Antibody replacements against a YdhG-like protein

The target is a YdhG-like domain-containing protein from the Terrabacteria group: MATSNIDDYIAAQAESLQPVLQKIRQTIRAAAPDATEKISYGMPTFWQGTNLIHFAAFKNHIGIYPGGRAPAVFADRLKNYKTSKGTIQLPFDQPIDYQLISDIVVWRLAQQTTGGYSA

The starting binder is an antibody Fv: VH: QVQLQESGPGLVKPSQTLSLTCTVSAYSVSSRVSWNWIRQHPGKGLEWIGYIWLYGNTNYNPSLKSRVTISRDTSKNQFSLKLSSVTAADTAVYYCAREGDDTQTLSWGQGTTLTVSS VL: DIQMTQSPSSLSASVGDRVTITCRASQNVGNELAWYQQKPGKVPKPLIYSASNLQSGVPSRFSGSGSGTDFTLTISSLQPEDVATYFCHQDYGDYETFGAGTKLELK

HC and LC mark the binder's heavy and light chains, each numbered sequentially, and residues without a chain label belong to the target. All binding effects and structures described here come from computation, not from experiment.

The site centers on the target's loop residue K85. In the starting design it forms salt bridges with HC E99, LC D91 and LC E96, while HC Y51 and HC W53 lie against it. The binder's CDR-H2 loop also covers a partly helical stretch from P71 to K79. Elsewhere, CDR-H3 meets R69 and CDR-L3 reaches Y41, both in target loops.

What consequence does HC L54M/Y55P have for binding to the target?

Prediction: Binding becomes much weaker than in the starting design, which is kept. In CDR-H2, HC L54 rests on A75, while HC Y55 hydrogen-bonds to the A75 backbone and lies against L78 and K79. The mutant cannot be placed reliably on the target. Proline removes the aromatic ring and hydroxyl and restricts the loop's backbone, making it the likelier cause, although the methionine may contribute.

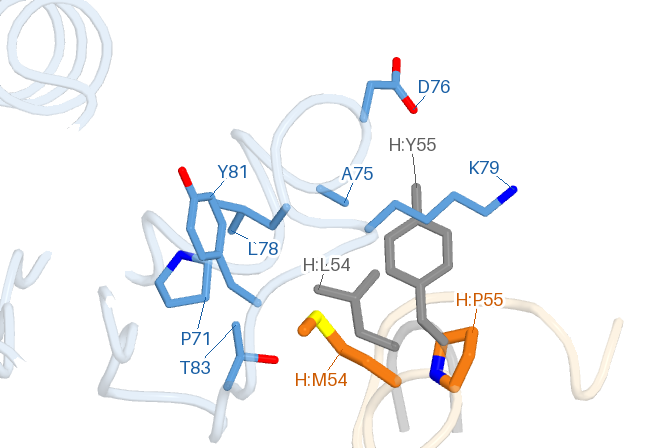
HC L54M/Y55P near A75, L78 and K79, with old side chains gray, new ones orange and target residues blue. Each close-up shows one of several predicted models, with close polar atoms joined by dashes; a bond that most other predictions lack is treated as absent in the text.

Is binding increased, decreased or unchanged by HC W53Y/LC N28S?

Prediction: Increased, and both replacements are carried forward. In CDR-H2, HC W53 covers P71, A72 and T83 through K85 and hydrogen-bonds to the T83 backbone. The smaller tyrosine stays against S84 and K85 and bonds to the A72 backbone instead. In CDR-L1, LC N28 only grazes Y41, whereas the serine's backbone hydrogen-bonds to it. LC Y92 also gains bonds to Y41 and the A119 backbone. A better hold on Y41 may explain the gain, but neither replacement is tested alone.

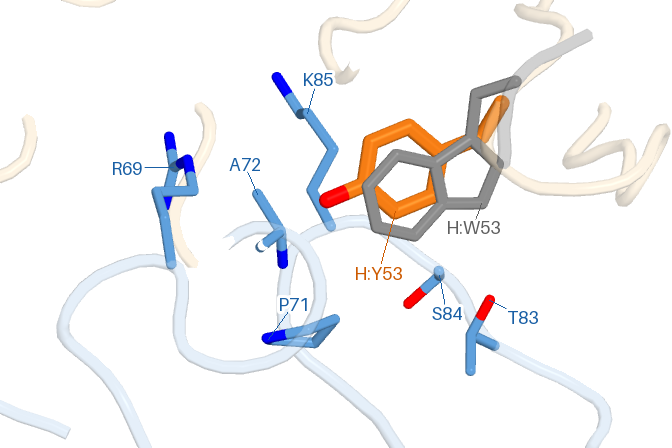
HC W53Y beside the target's P71, A72, T83, S84 and K85.

Does HC Y55V/N57S weaken or strengthen binding to the target?

Prediction: It weakens it greatly. In the best design so far, HC Y55 spans A75, L78 and K79, and its CDR-H2 neighbor HC N57 sits against K82 and T83, hydrogen-bonding to the latter. No trustworthy bound structure emerges for the mutant. Both new side chains are shorter and may be unable to reach these partners.

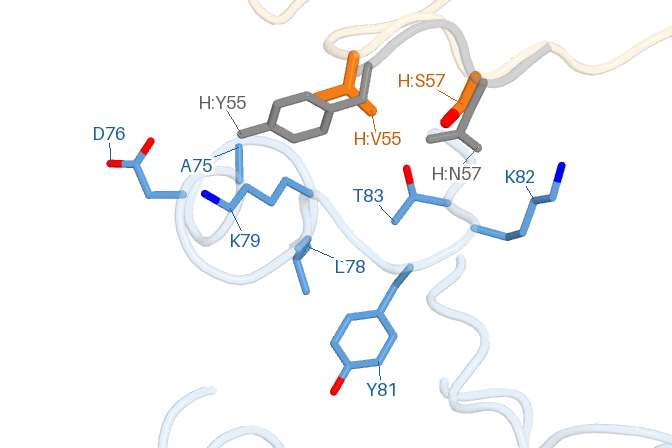
HC Y55V/N57S with the target's A75, L78, K79, K82 and T83.

Can the LC S28G/D91S mutant out-bind the best design so far?

Prediction: No, it falls short. Glycine at LC 28 keeps the backbone hydrogen bond to Y41. In CDR-L3, LC D91 has salt bridges to R69 and K85, whereas serine offers only hydrogen bonds to R69. Removing a negative charge between these basic residues is a plausible cost, though LC Y92 also loses its bonds to Y41 and A119.

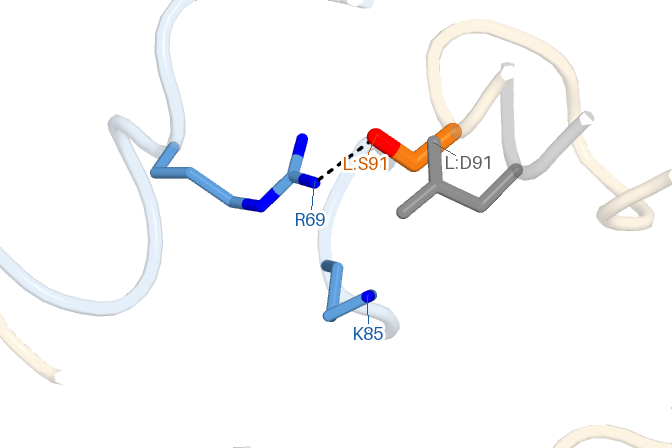
LC D91S with the target's R69 and K85.

Does the HC Y51L/LC E32W mutant show enhanced affinity over the best design so far?

Prediction: No, it is sharply diminished. HC Y51 in CDR-H2 lies along K85 and hydrogen-bonds to its backbone, and LC E32 in CDR-L1 forms a salt bridge with R69. The mutant's position on the target is uncertain. Leucine has no hydroxyl and tryptophan is bulky and uncharged, so the hold on both basic residues probably suffers.

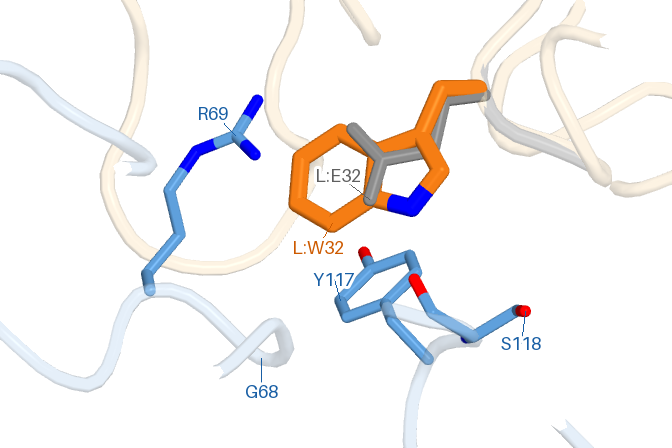
LC E32W near the target's G68, R69, Y117 and S118.

What does HC Y55R/LC E32D do to binding?

Prediction: Binding becomes much weaker. The mutant yields no dependable complex, so the reasons must be inferred from the old contacts. Arginine puts a positive charge where the HC Y55 ring lies against L78 and the positively charged K79. Aspartate keeps the charge of LC E32 but may be too short to pair well with R69.

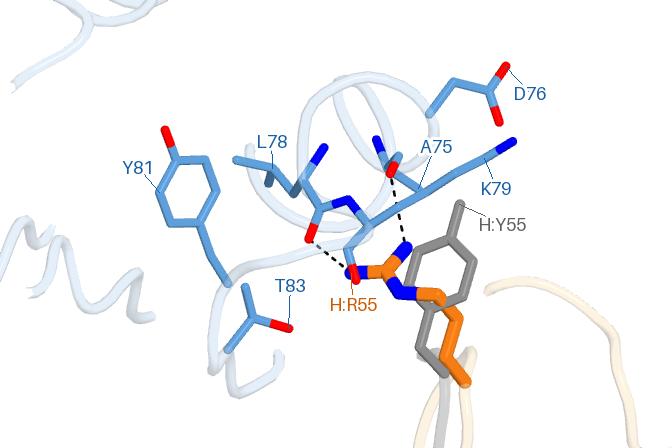
HC Y55R beside the target's A75, D76, L78 and K79.

Should the effect of HC R32E/Y55R on binding be classed as an increase, a decrease or no change?

Prediction: A large decrease. HC R32 in CDR-H1 touches A72 and A75 and forms a salt bridge with D76 on the target's helix. Glutamate could repel D76, while arginine again removes the aromatic ring at HC 55. The new contacts cannot be read with confidence, and the two effects cannot be separated.

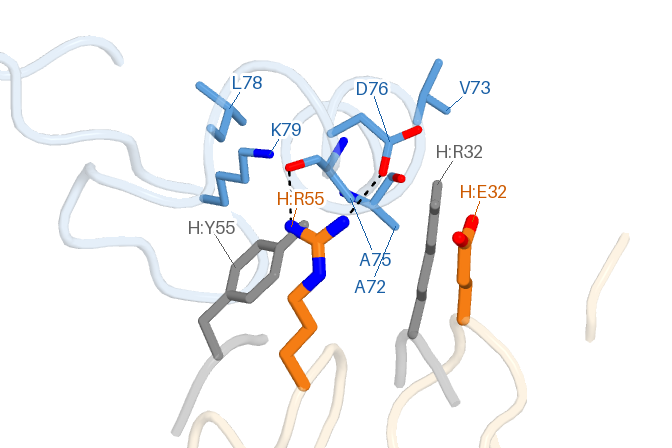
HC R32E/Y55R with the target's A72, A75, D76, L78 and K79.

Does HC N59G/LC S50E strengthen or weaken binding?

Prediction: It weakens it severely. HC N59 in CDR-H2 only brushes S84, and LC S50 in CDR-L2 hydrogen-bonds to Y117, yet the mutant finds no convincing placement. Glycine might loosen the loop and glutamate might fit poorly beside Y117, but such light contacts do not explain so large a loss.

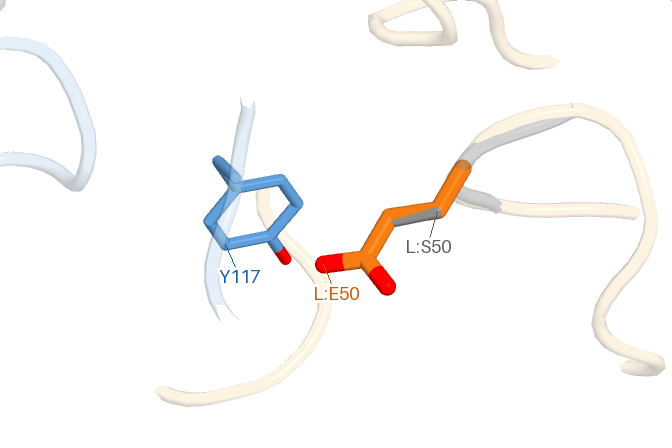
LC S50E next to the target's Y117.

Can HC L54M/Q104F bind more tightly than the best design so far?

Prediction: No, it binds less tightly. Methionine at HC 54 keeps the leucine's contacts with P71 and A75 and adds A72. In CDR-H3, phenylalanine at HC 104 still lies against R69 and Y117 but cannot make the glutamine's hydrogen bond to R69. HC Y55 also loses touch with L78, and LC Y92 loses its bond to Y41. The added packing apparently does not make up for these losses.

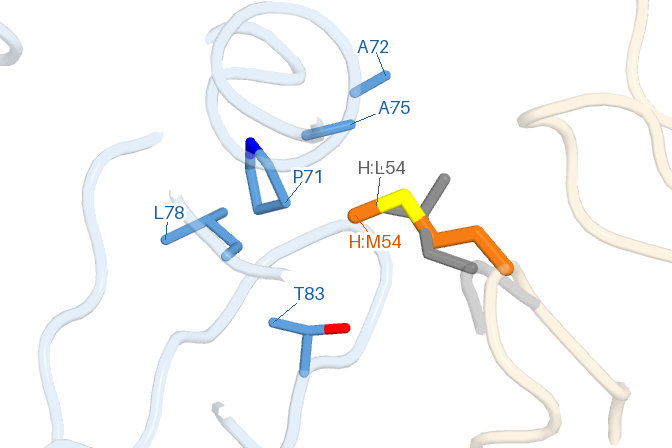
HC L54M beside the target's P71, A72 and A75.

Is affinity enhanced in HC Y51F/Y53H relative to the best design so far?

Prediction: No, it is greatly diminished. These CDR-H2 tyrosines both lie against K85, with HC Y51 bonding to the K85 backbone and HC Y53 to that of A72. How the mutant would sit is unresolved. Both replacements keep a ring but drop the hydroxyl, which suggests that rings alone are not enough for this pair.

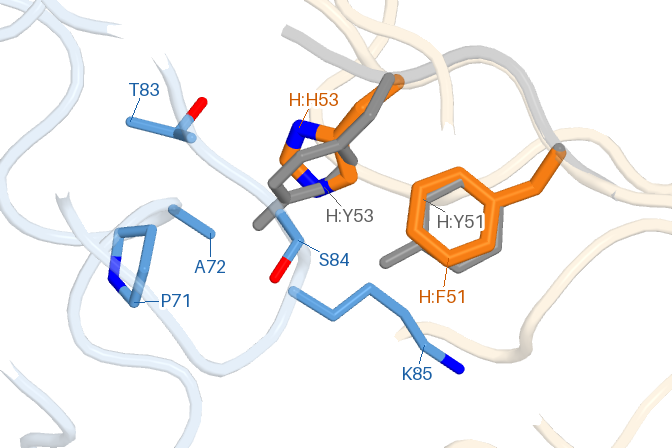
HC Y51F/Y53H with the target's A72, T83, S84 and K85.

What consequence does HC D102E/LC V29I have for binding?

Prediction: Binding becomes weaker. Each replacement adds one carbon. HC 102 in CDR-H3 trades a glancing contact with Y117 for one with S118, and LC 29 in CDR-L1 has no consistent target contact in either form. The cost may be indirect, since LC Y92 loses its bond to Y41 and its contacts with A119.

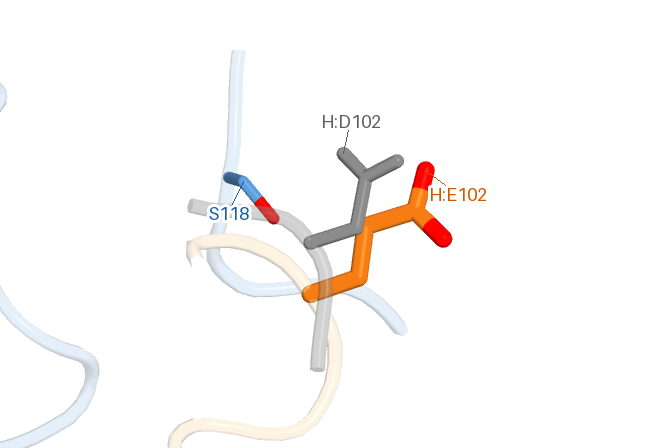
HC D102E near the target's S118.

Does HC Y53W/LC G93L leave binding increased, decreased or unchanged?

Prediction: Increased, and this mutant becomes the best design so far. Tryptophan returns to HC 53, restoring its broad packing and its bond to the T83 backbone, and HC N57 bonds to that backbone again too. In CDR-L3, LC G93 has no lasting contact with the target, whereas leucine reaches Y41 and Y65. The framework residue LC I2 also meets Y41.

Covering these aromatic rings with a hydrophobic side chain is a likely benefit. Since improvements accompany the HC 53 swap in both directions, the light chain partners may matter more, though no mutant isolates them.

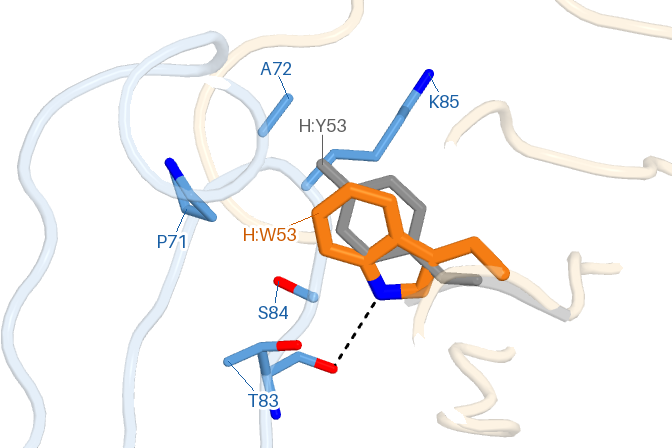
HC Y53W among the target's P71, A72, T83, S84 and K85.

Is binding weakened or strengthened by HC W53F/Y55F?

Prediction: It is greatly weakened. Phenylalanine at HC 53 stays against T83, S84 and K85 but gives up P71, A72 and the bond to the T83 backbone. At HC 55 it keeps L78 and K79 but loses A75, including the backbone bond. The binder also shifts on the target, suggesting that the indole NH and tyrosine hydroxyl help to position CDR-H2.

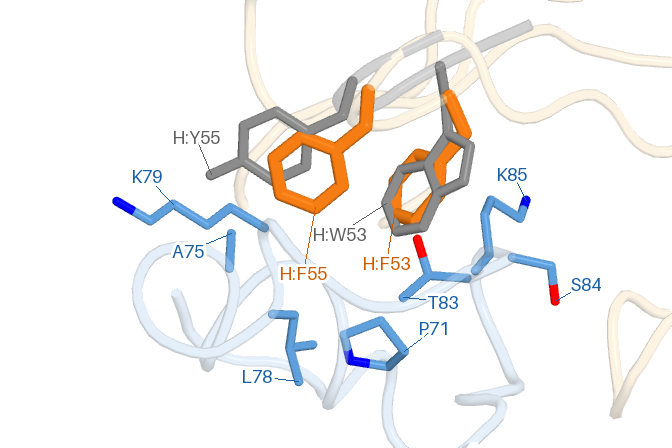
HC W53F/Y55F with the target's P71, A75, L78, K79, T83 and K85.

Can the LC L93I/D94M mutant out-bind the best design so far?

Prediction: Yes, it can, and both CDR-L3 replacements are kept. Isoleucine at LC 93 retains Y41 and Y65, adds H54, and hydrogen-bonds through its backbone to T87. At LC 94, the aspartate's hydrogen bond to S84 gives way to methionine packing against M43 and Y65. Together they appear to cover this largely nonpolar patch more fully.

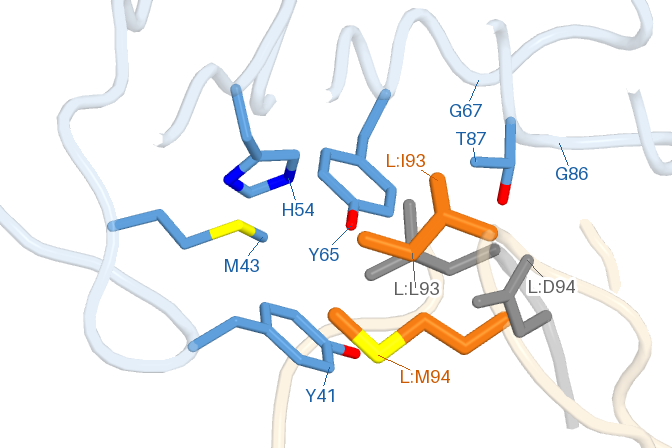
LC L93I/D94M among the target's Y41, M43, H54, Y65 and T87.

Does the HC Y55F/LC E32R mutant show enhanced affinity over the best design so far?

Prediction: No, it is much diminished. LC E32 pairs with R69 and hydrogen-bonds to the G68 backbone, so arginine there would bring like charges together. Phenylalanine also removes the hydroxyl with which HC Y55 bonds to the A75 backbone. No reliable complex is obtained, and either change could be responsible.

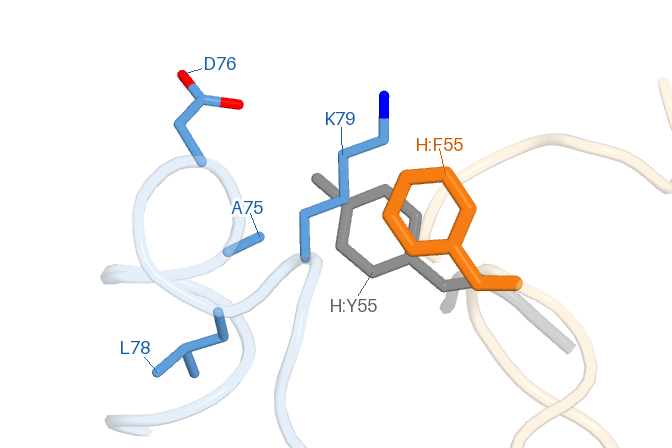
HC Y55F beside the target's A75, D76, L78 and K79.

The best design overall carries LC N28S/G93I/D94M relative to the start, with the heavy chain back at its original sequence. It is predicted to bind far better than the starting design, and its interface is modelled with confidence.

Its sequence is: VH: QVQLQESGPGLVKPSQTLSLTCTVSAYSVSSRVSWNWIRQHPGKGLEWIGYIWLYGNTNYNPSLKSRVTISRDTSKNQFSLKLSSVTAADTAVYYCAREGDDTQTLSWGQGTTLTVSS VL: DIQMTQSPSSLSASVGDRVTITCRASQSVGNELAWYQQKPGKVPKPLIYSASNLQSGVPSRFSGSGSGTDFTLTISSLQPEDVATYFCHQDYIMYETFGAGTKLELK

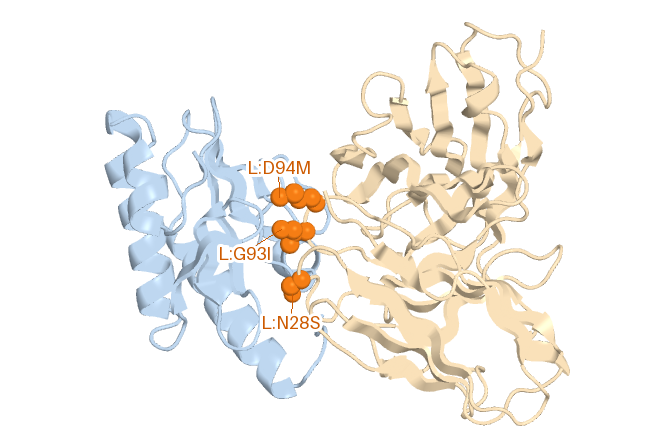
The whole final complex, with the target pale blue, the binder pale orange and the side chains that differ from the start as orange spheres.

What does this target want from a binder?

The predictions favor aromatic side chains in CDR-H2 that can also hydrogen-bond to the target's backbone: tyrosine at HC 51 and HC 55, and tryptophan or tyrosine at HC 53, supported by HC N57 at T83. They favor acidic partners for R69 and K85, supplied by HC E99, LC E32, LC D91 and LC E96. They also favor hydrophobic side chains at LC 93 and LC 94, here isoleucine and methionine, over the patch formed by Y41, M43, H54 and Y65, with the backbone of LC S28 bonding to Y41.

The predictions argue against stripping hydrogen-bonding groups from the CDR-H2 rings and against shortening, neutralizing or reversing the acids facing R69 and K85. Every mutant that replaces HC Y55, even with phenylalanine, is predicted to bind far worse. Because all replacements come in pairs, these preferences at single positions remain inferences.